The target is a SAM-dependent methyltransferase from unclassified Candidatus Epulonipiscium.

Target sequence: MTRRLLEISKLVIPMSRVADIGTDHGIIPKYLIEKNIASFVIACDINLKPLERAKKYIGNIKNIDIRQSDGLSNIIKEDNIDTIIIAGMGGHLIKTILDKNLDIVRAAKQLILSPQNAQEKVRKYLHSIGFQIDDEIFIEDMKKYYVIMQAKIGVEAYNEESHYKYGLINIRKANGDFKEFLQYRENVITCILKKVKSNNIRYEELQKELEVLKCTKSQMLWKY

Starting minibinder: DISAEDESEIFRILEDYFSNYRNMSEDELMDELRSFVAASGESSEEILAYFEELYSEFKRKFLR

Predicted complex (target, then binder):
Amino acid sequence: MTRRLLEISKLVIPMSRVADIGTDHGIIPKYLIEKNIASFVIACDINLKPLERAKKYIGNIKNIDIRQSDGLSNIIKEDNIDTIIIAGMGGHLIKTILDKNLDIVRAAKQLILSPQNAQEKVRKYLHSIGFQIDDEIFIEDMKKYYVIMQAKIGVEAYNEESHYKYGLINIRKANGDFKEFLQYRENVITCILKKVKSNNIRYEELQKELEVLKCTKSQMLWKY
Amino acid sequence: DISAEDESEIFRILEDYFSNYRNMSEDELMDELRSFVAASGESSEEILAYFEELYSEFKRKFLR
Repeated sequence: MTRRLLEISKLVIPMSRVADIGTDHGIIPKYLIEKNIASFVIACDINLKPLERAKKYIGNIKNIDIRQSDGLSNIIKEDNIDTIIIAGMGGHLIKTILDKNLDIVRAAKQLILSPQNAQEKVRKYLHSIGFQIDDEIFIEDMKKYYVIMQAKIGVEAYNEESHYKYGLINIRKANGDFKEFLQYRENVITCILKKVKSNNIRYEELQKELEVLKCTKSQMLWKY
Repeated sequence: DISAEDESEIFRILEDYFSNYRNMSEDELMDELRSFVAASGESSEEILAYFEELYSEFKRKFLR
């Protein structure tokens, strides 16, 4: 069980009914049922090969339904899903999956989202559809950084660009992995700015990103 | 010798790989580069040479 998948599992509402969209070999579904965290899990993927691997891994465990689904398309109201997990996908795809299935999404008690990219767009999208982000987890695992967002129905908007870019909750927590990520990102941006031509569209974009990043870091500096 | 537009795309590809925010393998990096090069026409050799030089430097500085 990777650190990322363990952190996702910790967020799940106890004894909830869970849809795991784009299941990773059935790892989360099996763990949630075996640890008595979830009461029922639907393990979904659009492709049959991942589902066959999940079926083999899960074996005869009851209360796991292995279902072919294009995102949430085969999740119905009668499934009574409390928790929707979408991880291992880009942010644009996550937005598309949610937007095509808003009736199922709004009926859920929580969303647990781990976008591989476009995290800023996912945060803005959630706010645009009447969801608040009530927790974020930022972790490093095997030299890679991951964001996990928990969302539920609620009115919320951020008033700073940095809050959408990096996550207000990550900024407030200011944990070590998040600080390392920001320093690493600053080093990369600074290196690129020394090499790109000043008429390159990336030059202005990276200068702006660097300003937002430095502002974010200054908010997290601790005195003695 | 390389246009600002081509330079921009080369650095976008490198940023994605060295950000560590996206889980990207070296094979995925090379696939993305090949797709860009295939679209570039007569500047493809220049793009590859520039990328190789930058990639080597970034590996030394930011190996993760």

All structures and outcomes here are computed, and none has been tested experimentally.

What does I2D do to the binder's opening loop, where the Ile2 backbone hydrogen-bonds to target Lys197?

Prediction: Binding goes down, and the starting design remains the lead. The mutant cannot be placed reliably, so its contacts offer no explanation.

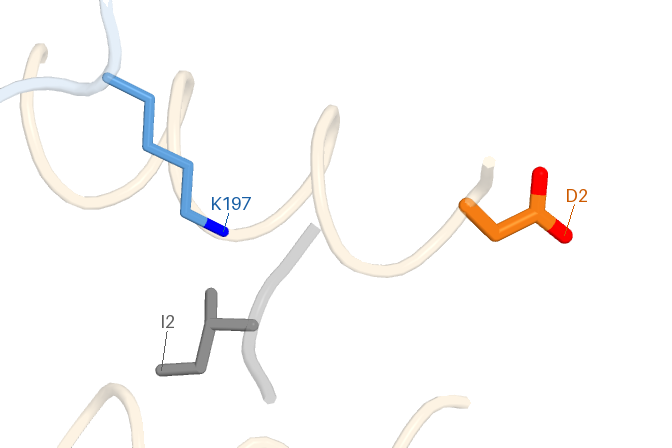
I2D overlaid on the earlier pose near Lys197, with the old side chain gray, the new one orange and target residues blue. In every panel, a dashed line is a polar contact in that particular model; a bond that most other predictions lack is treated as absent in the text.

How do S8G, F11Q, E15D and N20L fare together? In binder helix 1, Ser8 grazes target residues 200–202, Phe11 rests on Ile192, Lys195 and Val196, and Glu15 touches Ile192 and forms salt bridges with Arg185 and Arg202. Loop residue Asn20 meets target Tyr145 and Tyr184.

Prediction: The set destabilizes the complex and is dropped. The pose is uncertain, and no single replacement can be blamed.

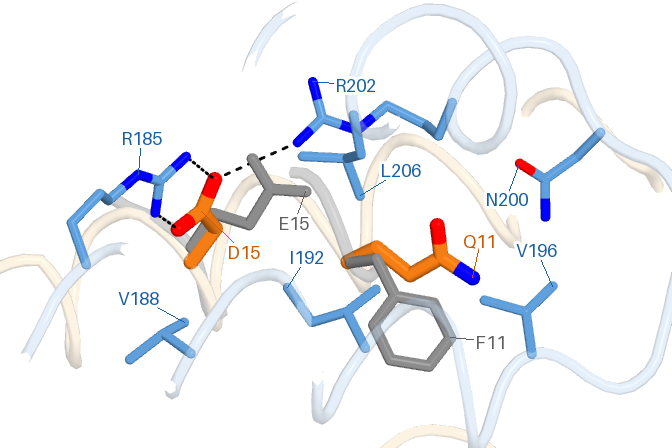
E15D and F11Q near target Arg185, Ile192, Val196 and Arg202.

What happens when F11V shrinks the side chain lying against target Ile192, Lys195 and Val196?

Prediction: Binding barely changes, and the lead stands. Valine reaches only Ile192, suggesting that a smaller hydrophobic group suffices here.

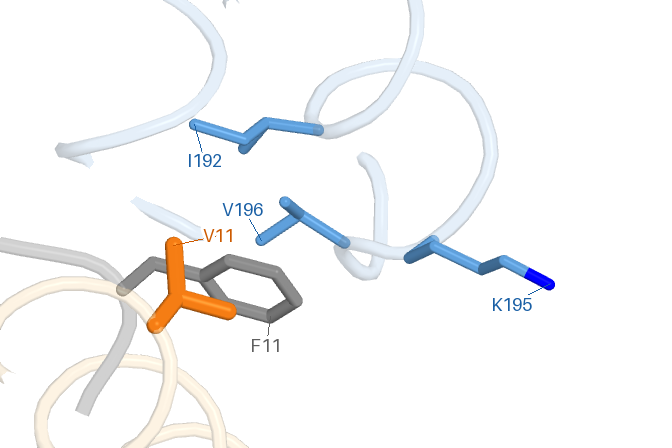
F11V beside target Ile192, Lys195 and Val196.

What comes of N23M, at a binder loop residue touching target Lys144?

Prediction: The effect is neutral, so Asn23 stays. Methionine leans on target Tyr146 instead, apparently an even trade.

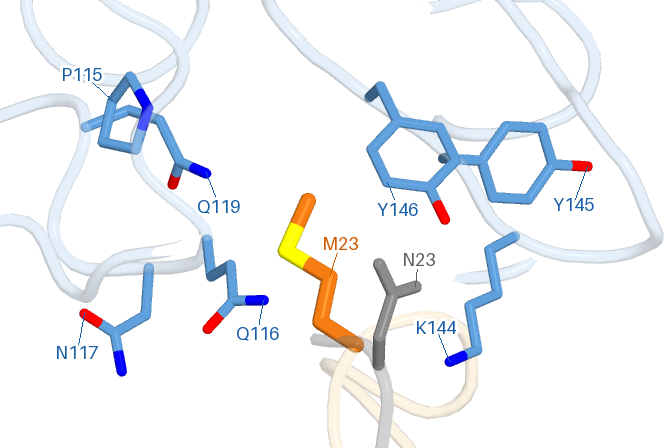
N23M near target Lys144, Tyr145 and Tyr146.

And N23H, at the same asparagine beside target Lys144?

Prediction: Binding rises sharply, making this the current lead. His23 contacts target Gln116, Lys144 and Tyr146 and hydrogen-bonds to the Tyr145 backbone. Binder Asn20 loses its contacts, while Ser19 gains hydrogen bonds to target Arg185. A polar ring can both pack and hydrogen-bond, which may explain its advantage over methionine.

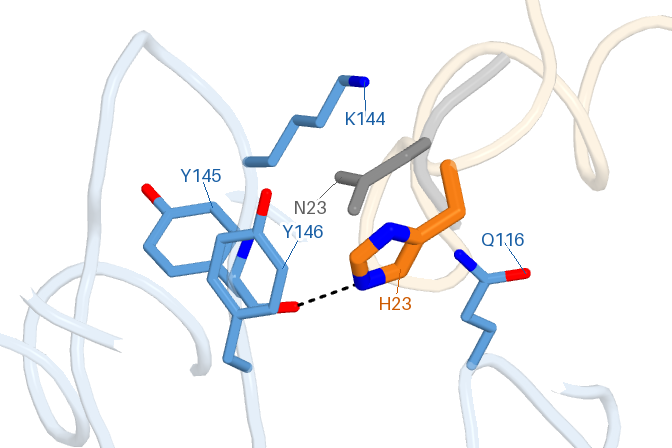
N23H among target Gln116, Lys144, Tyr145 and Tyr146.

In the current lead, Ser8 hydrogen-bonds to target Asn200. What follows from S8A?

Prediction: The complex is greatly stabilized, and the replacement is kept. Ala8 only brushes target Asn200 and Arg202, so contacts do not explain the gain. Alanine's preference for helices might contribute.

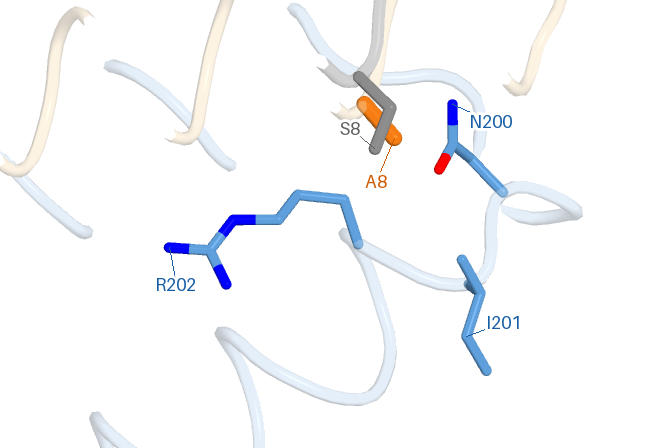
S8A beside target Asn200, Ile201 and Arg202.

What about A4N, E15D and K61E together? The Ala4 backbone in helix 1 bonds to target Asn200. Glu15 pairs with target Arg185 and Arg202 but sits near the like-charged Glu209, while Lys61 in helix 3 is near target Lys195.

Prediction: The effect is positive, and all three are carried forward. Asn4 adds hydrogen bonds to target Lys197 and Asn199, Asp15 keeps both salt bridges, and Glu61 has no lasting contact. Both like-charge pairings disappear. Added bonds and reduced repulsion could each help, but their shares are unknown.

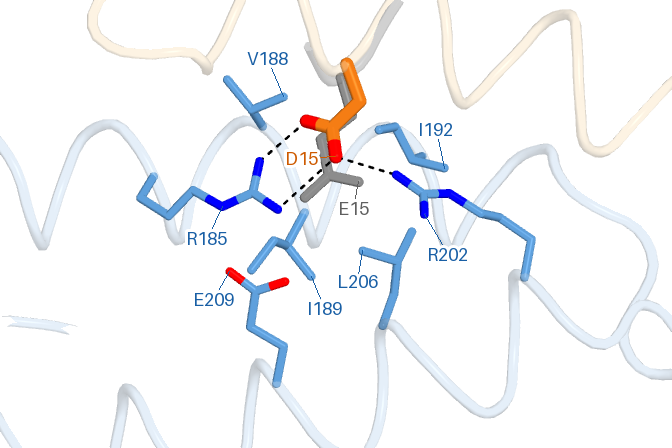
E15D near target Arg185, Ile192, Arg202 and Glu209.

How does R34E, a charge reversal at a helix 2 position with no persistent target contact, affect binding?

Prediction: Binding holds level, and Arg34 stays. Glutamate makes no contact either, which probably explains the indifference.

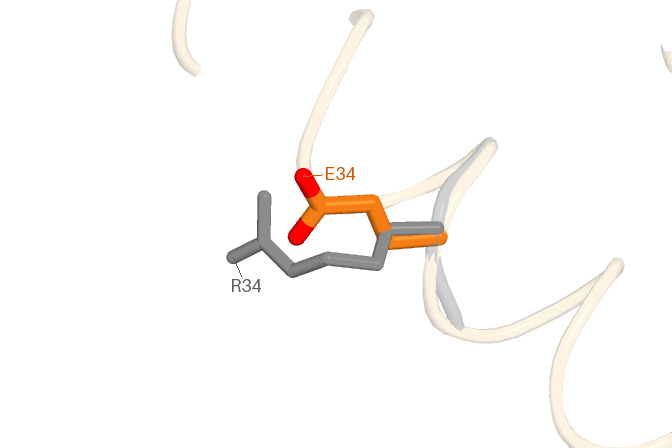
R34E, with no target residue close enough to draw.

Binder loop residue Tyr21 nestles against target Gln119, Phe138, Tyr145, Val147 and Phe181, with a backbone hydrogen bond to Tyr145. What does Y21M do?

Prediction: There is little change, and the lead is retained. Methionine keeps these contacts and adds target Tyr146, so this largely hydrophobic patch seems not to require a ring.

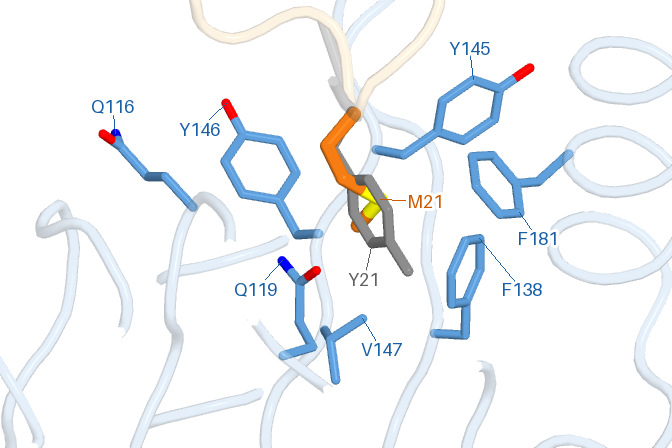
Y21M against target Phe138, Tyr145, Tyr146, Val147 and Phe181.

What if Y21M comes with D1S, S19G and R22G? Binder Asp1 has no stable contact. Ser19 in helix 1 bonds to target Arg185 and touches Val188, while loop residue Arg22 bonds to the target Lys143 backbone and lies against Tyr145 and Tyr184.

Prediction: The combination boosts binding and becomes the current lead. Ser1 stays free, the Gly19 backbone bonds to target Arg185, Met21 occupies the hydrophobic patch, and Gly22 skims Lys144. Since Y21M alone is neutral, the other replacements probably matter. The glycines may let the loop settle more comfortably.

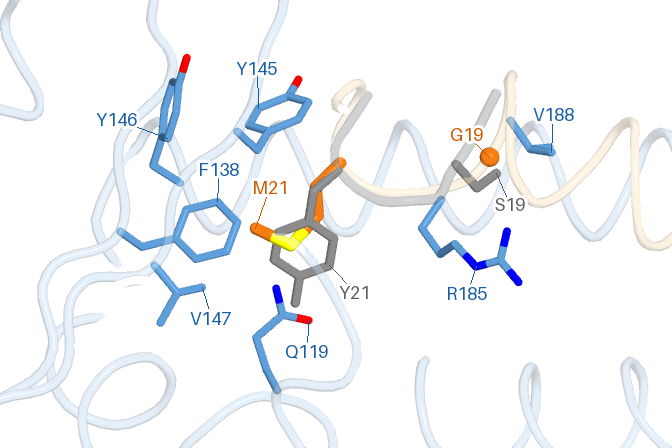
Y21M and S19G near target Phe138, Tyr145, Phe181's neighbor Val147 and Arg185.

Glu7 in helix 1 rests on target Val196 and Lys197, hydrogen-bonding to Asn200 and the Lys197 backbone. What is the effect of E7R?

Prediction: It is negative, so Glu7 stays. Arginine finds no lasting partner, and binder Ile2 and Asn4 lose their bonds to target Lys197. A positive charge beside that lysine likely unsettles the area.

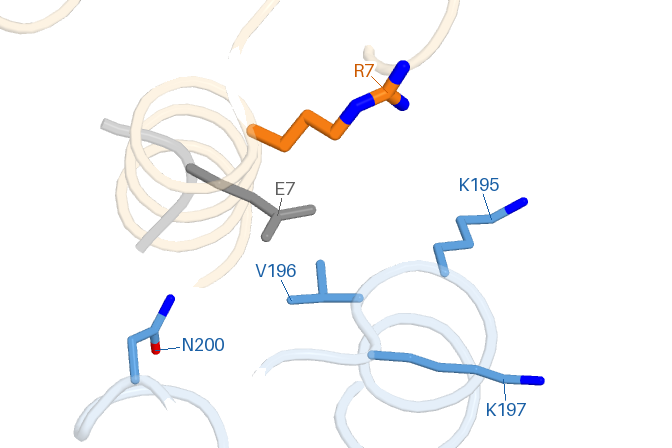
E7R near target Val196, Lys197 and Asn200.

What does A8Q bring, where alanine lightly touches target Asn200 and Arg202?

Prediction: Binding is essentially unchanged, and Ala8 stays. Glutamine reaches target Ile201 and binder Leu54 meets target Lys195, without evident benefit.

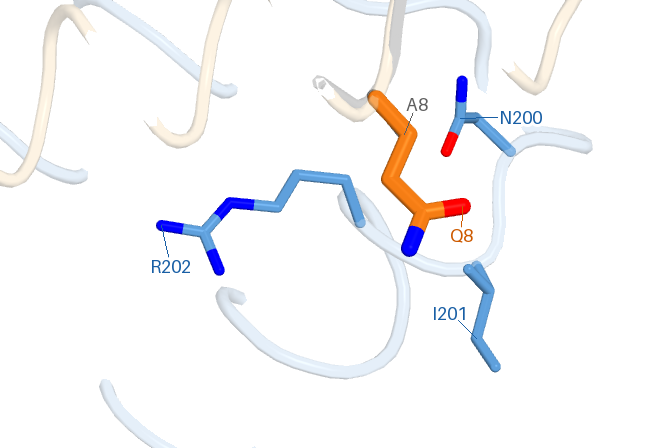
A8Q beside target Asn200, Ile201 and Arg202.

And A8S, returning serine to that spot by target Asn200 and Arg202?

Prediction: The effect is negligible, and the lead holds. Serine makes the same faint contacts. Alanine's earlier advantage therefore seems to depend on the surrounding sequence.

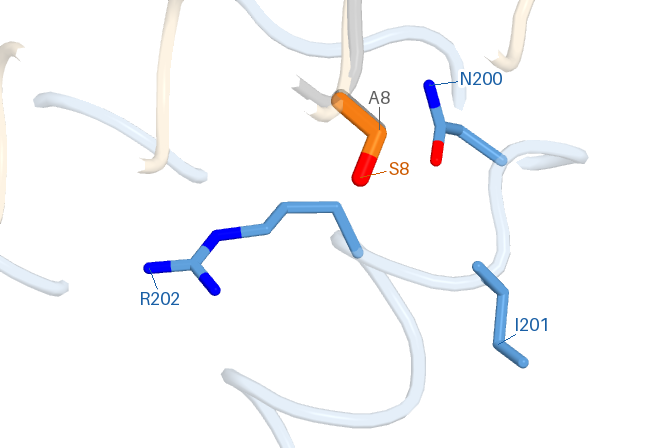
A8S beside target Asn200, Ile201 and Arg202.

How does F11H fare in place of the ring on target Ile192, Lys195 and Val196?

Prediction: It diminishes binding and is set aside. Histidine loses target Lys195, and the bonds from binder Ile2 to Lys197 and Asn4 to Asn199 vanish, although binder Arg12 gains a salt bridge to target Glu205. Since valine is tolerated earlier, polarity is a likelier problem than size.

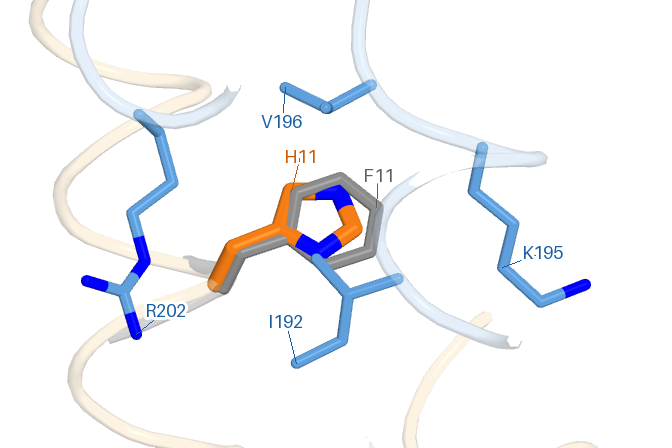
F11H against target Ile192, Lys195 and Val196.

What results from I2W, A8I, F11V and R12W? Binder Ile2 bonds to target Lys197, Ala8 grazes Asn200 and Arg202, Phe11 covers Ile192, Lys195 and Val196, and Arg12 in helix 1 brushes Arg202.

Prediction: Binding drops steeply, and none is kept. Trp2 has no stable contact, Ile8 and Val11 both touch target Val196, and Trp12 lies on Arg202 and Leu206. Binder Asn4 loses all its hydrogen bonds to the target. The added bulk may displace the start of helix 1, though no replacement is isolated.

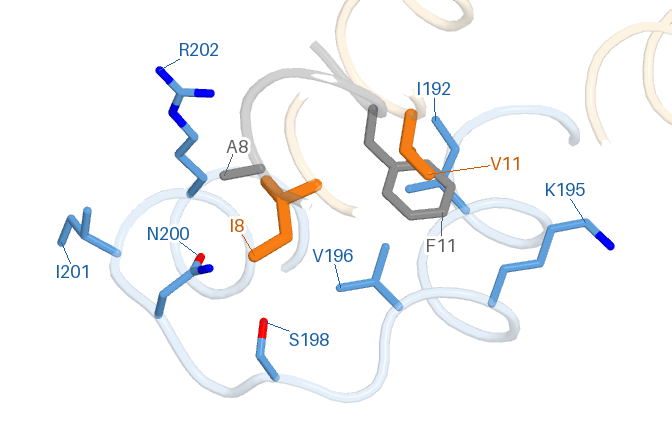
F11V and A8I near target Ile192, Val196 and Asn200.

What about A8F, F18Y, Y50H and F58Y? Binder Ala8 skims target Asn200 and Arg202, and the Phe18 backbone in helix 1 bonds to Tyr184. In helix 3, Tyr50 grazes target Lys195, while Phe58 sits on Cys191, Ile192 and Lys195.

Prediction: The complex is strongly destabilized, so the lead stands. Phe8 presses on target Asn200 and Arg202, Tyr18 trades its bond for contact with Val188, and His50 and Tyr58 lose Lys195. Binder Ile2 and Asn4 release target Lys197. Crowding or added polarity could be responsible.

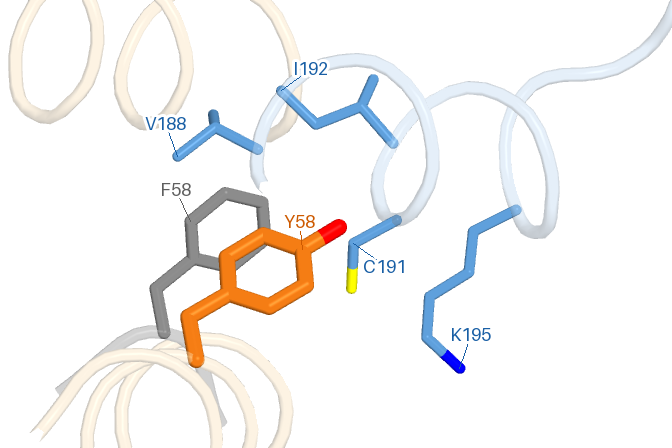
F58Y near target Val188, Cys191, Ile192 and Lys195.

The best design carries D1S, A4N, S8A, E15D, S19G, Y21M, R22G, N23H and K61E. It is predicted to bind far better than the start, with a confidently modelled interface.

Final sequence: SISNEDEAEIFRILDDYFGNMGHMSEDELMDELRSFVAASGESSEEILAYFEELYSEFKREFLR

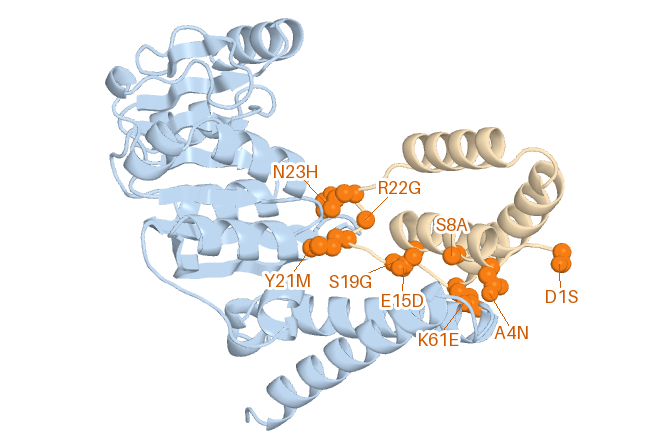
The final complex, with the target pale blue, the binder pale orange and changed side chains as orange spheres.

For this target, the predictions favor hydrophobic binder residues at 11, 58 and 62, along the target helix bearing Val188, Cys191 and Ile192, and methionine or tyrosine at 21 against Phe138, Val147 and Phe181. They favor histidine at 23, which both packs and bonds to the target Tyr145 backbone. Acidic residues at 15 and 57 meet the target's Arg185, Arg202 and Lys195, while binder Ile2, Asn4 and Glu7 hold the target's Lys197–Asn200 loop through hydrogen bonds. Position 8 accepts alanine, serine or glutamine.

The predictions disfavor aspartate at 2, arginine at 7 and histidine at 11. Bulky hydrophobic residues at 8 are suspect, though tried only in combinations. Above all, they favor preserving the hydrogen bonds to target Lys197, since every losing mutant with a reliable pose gives up at least one.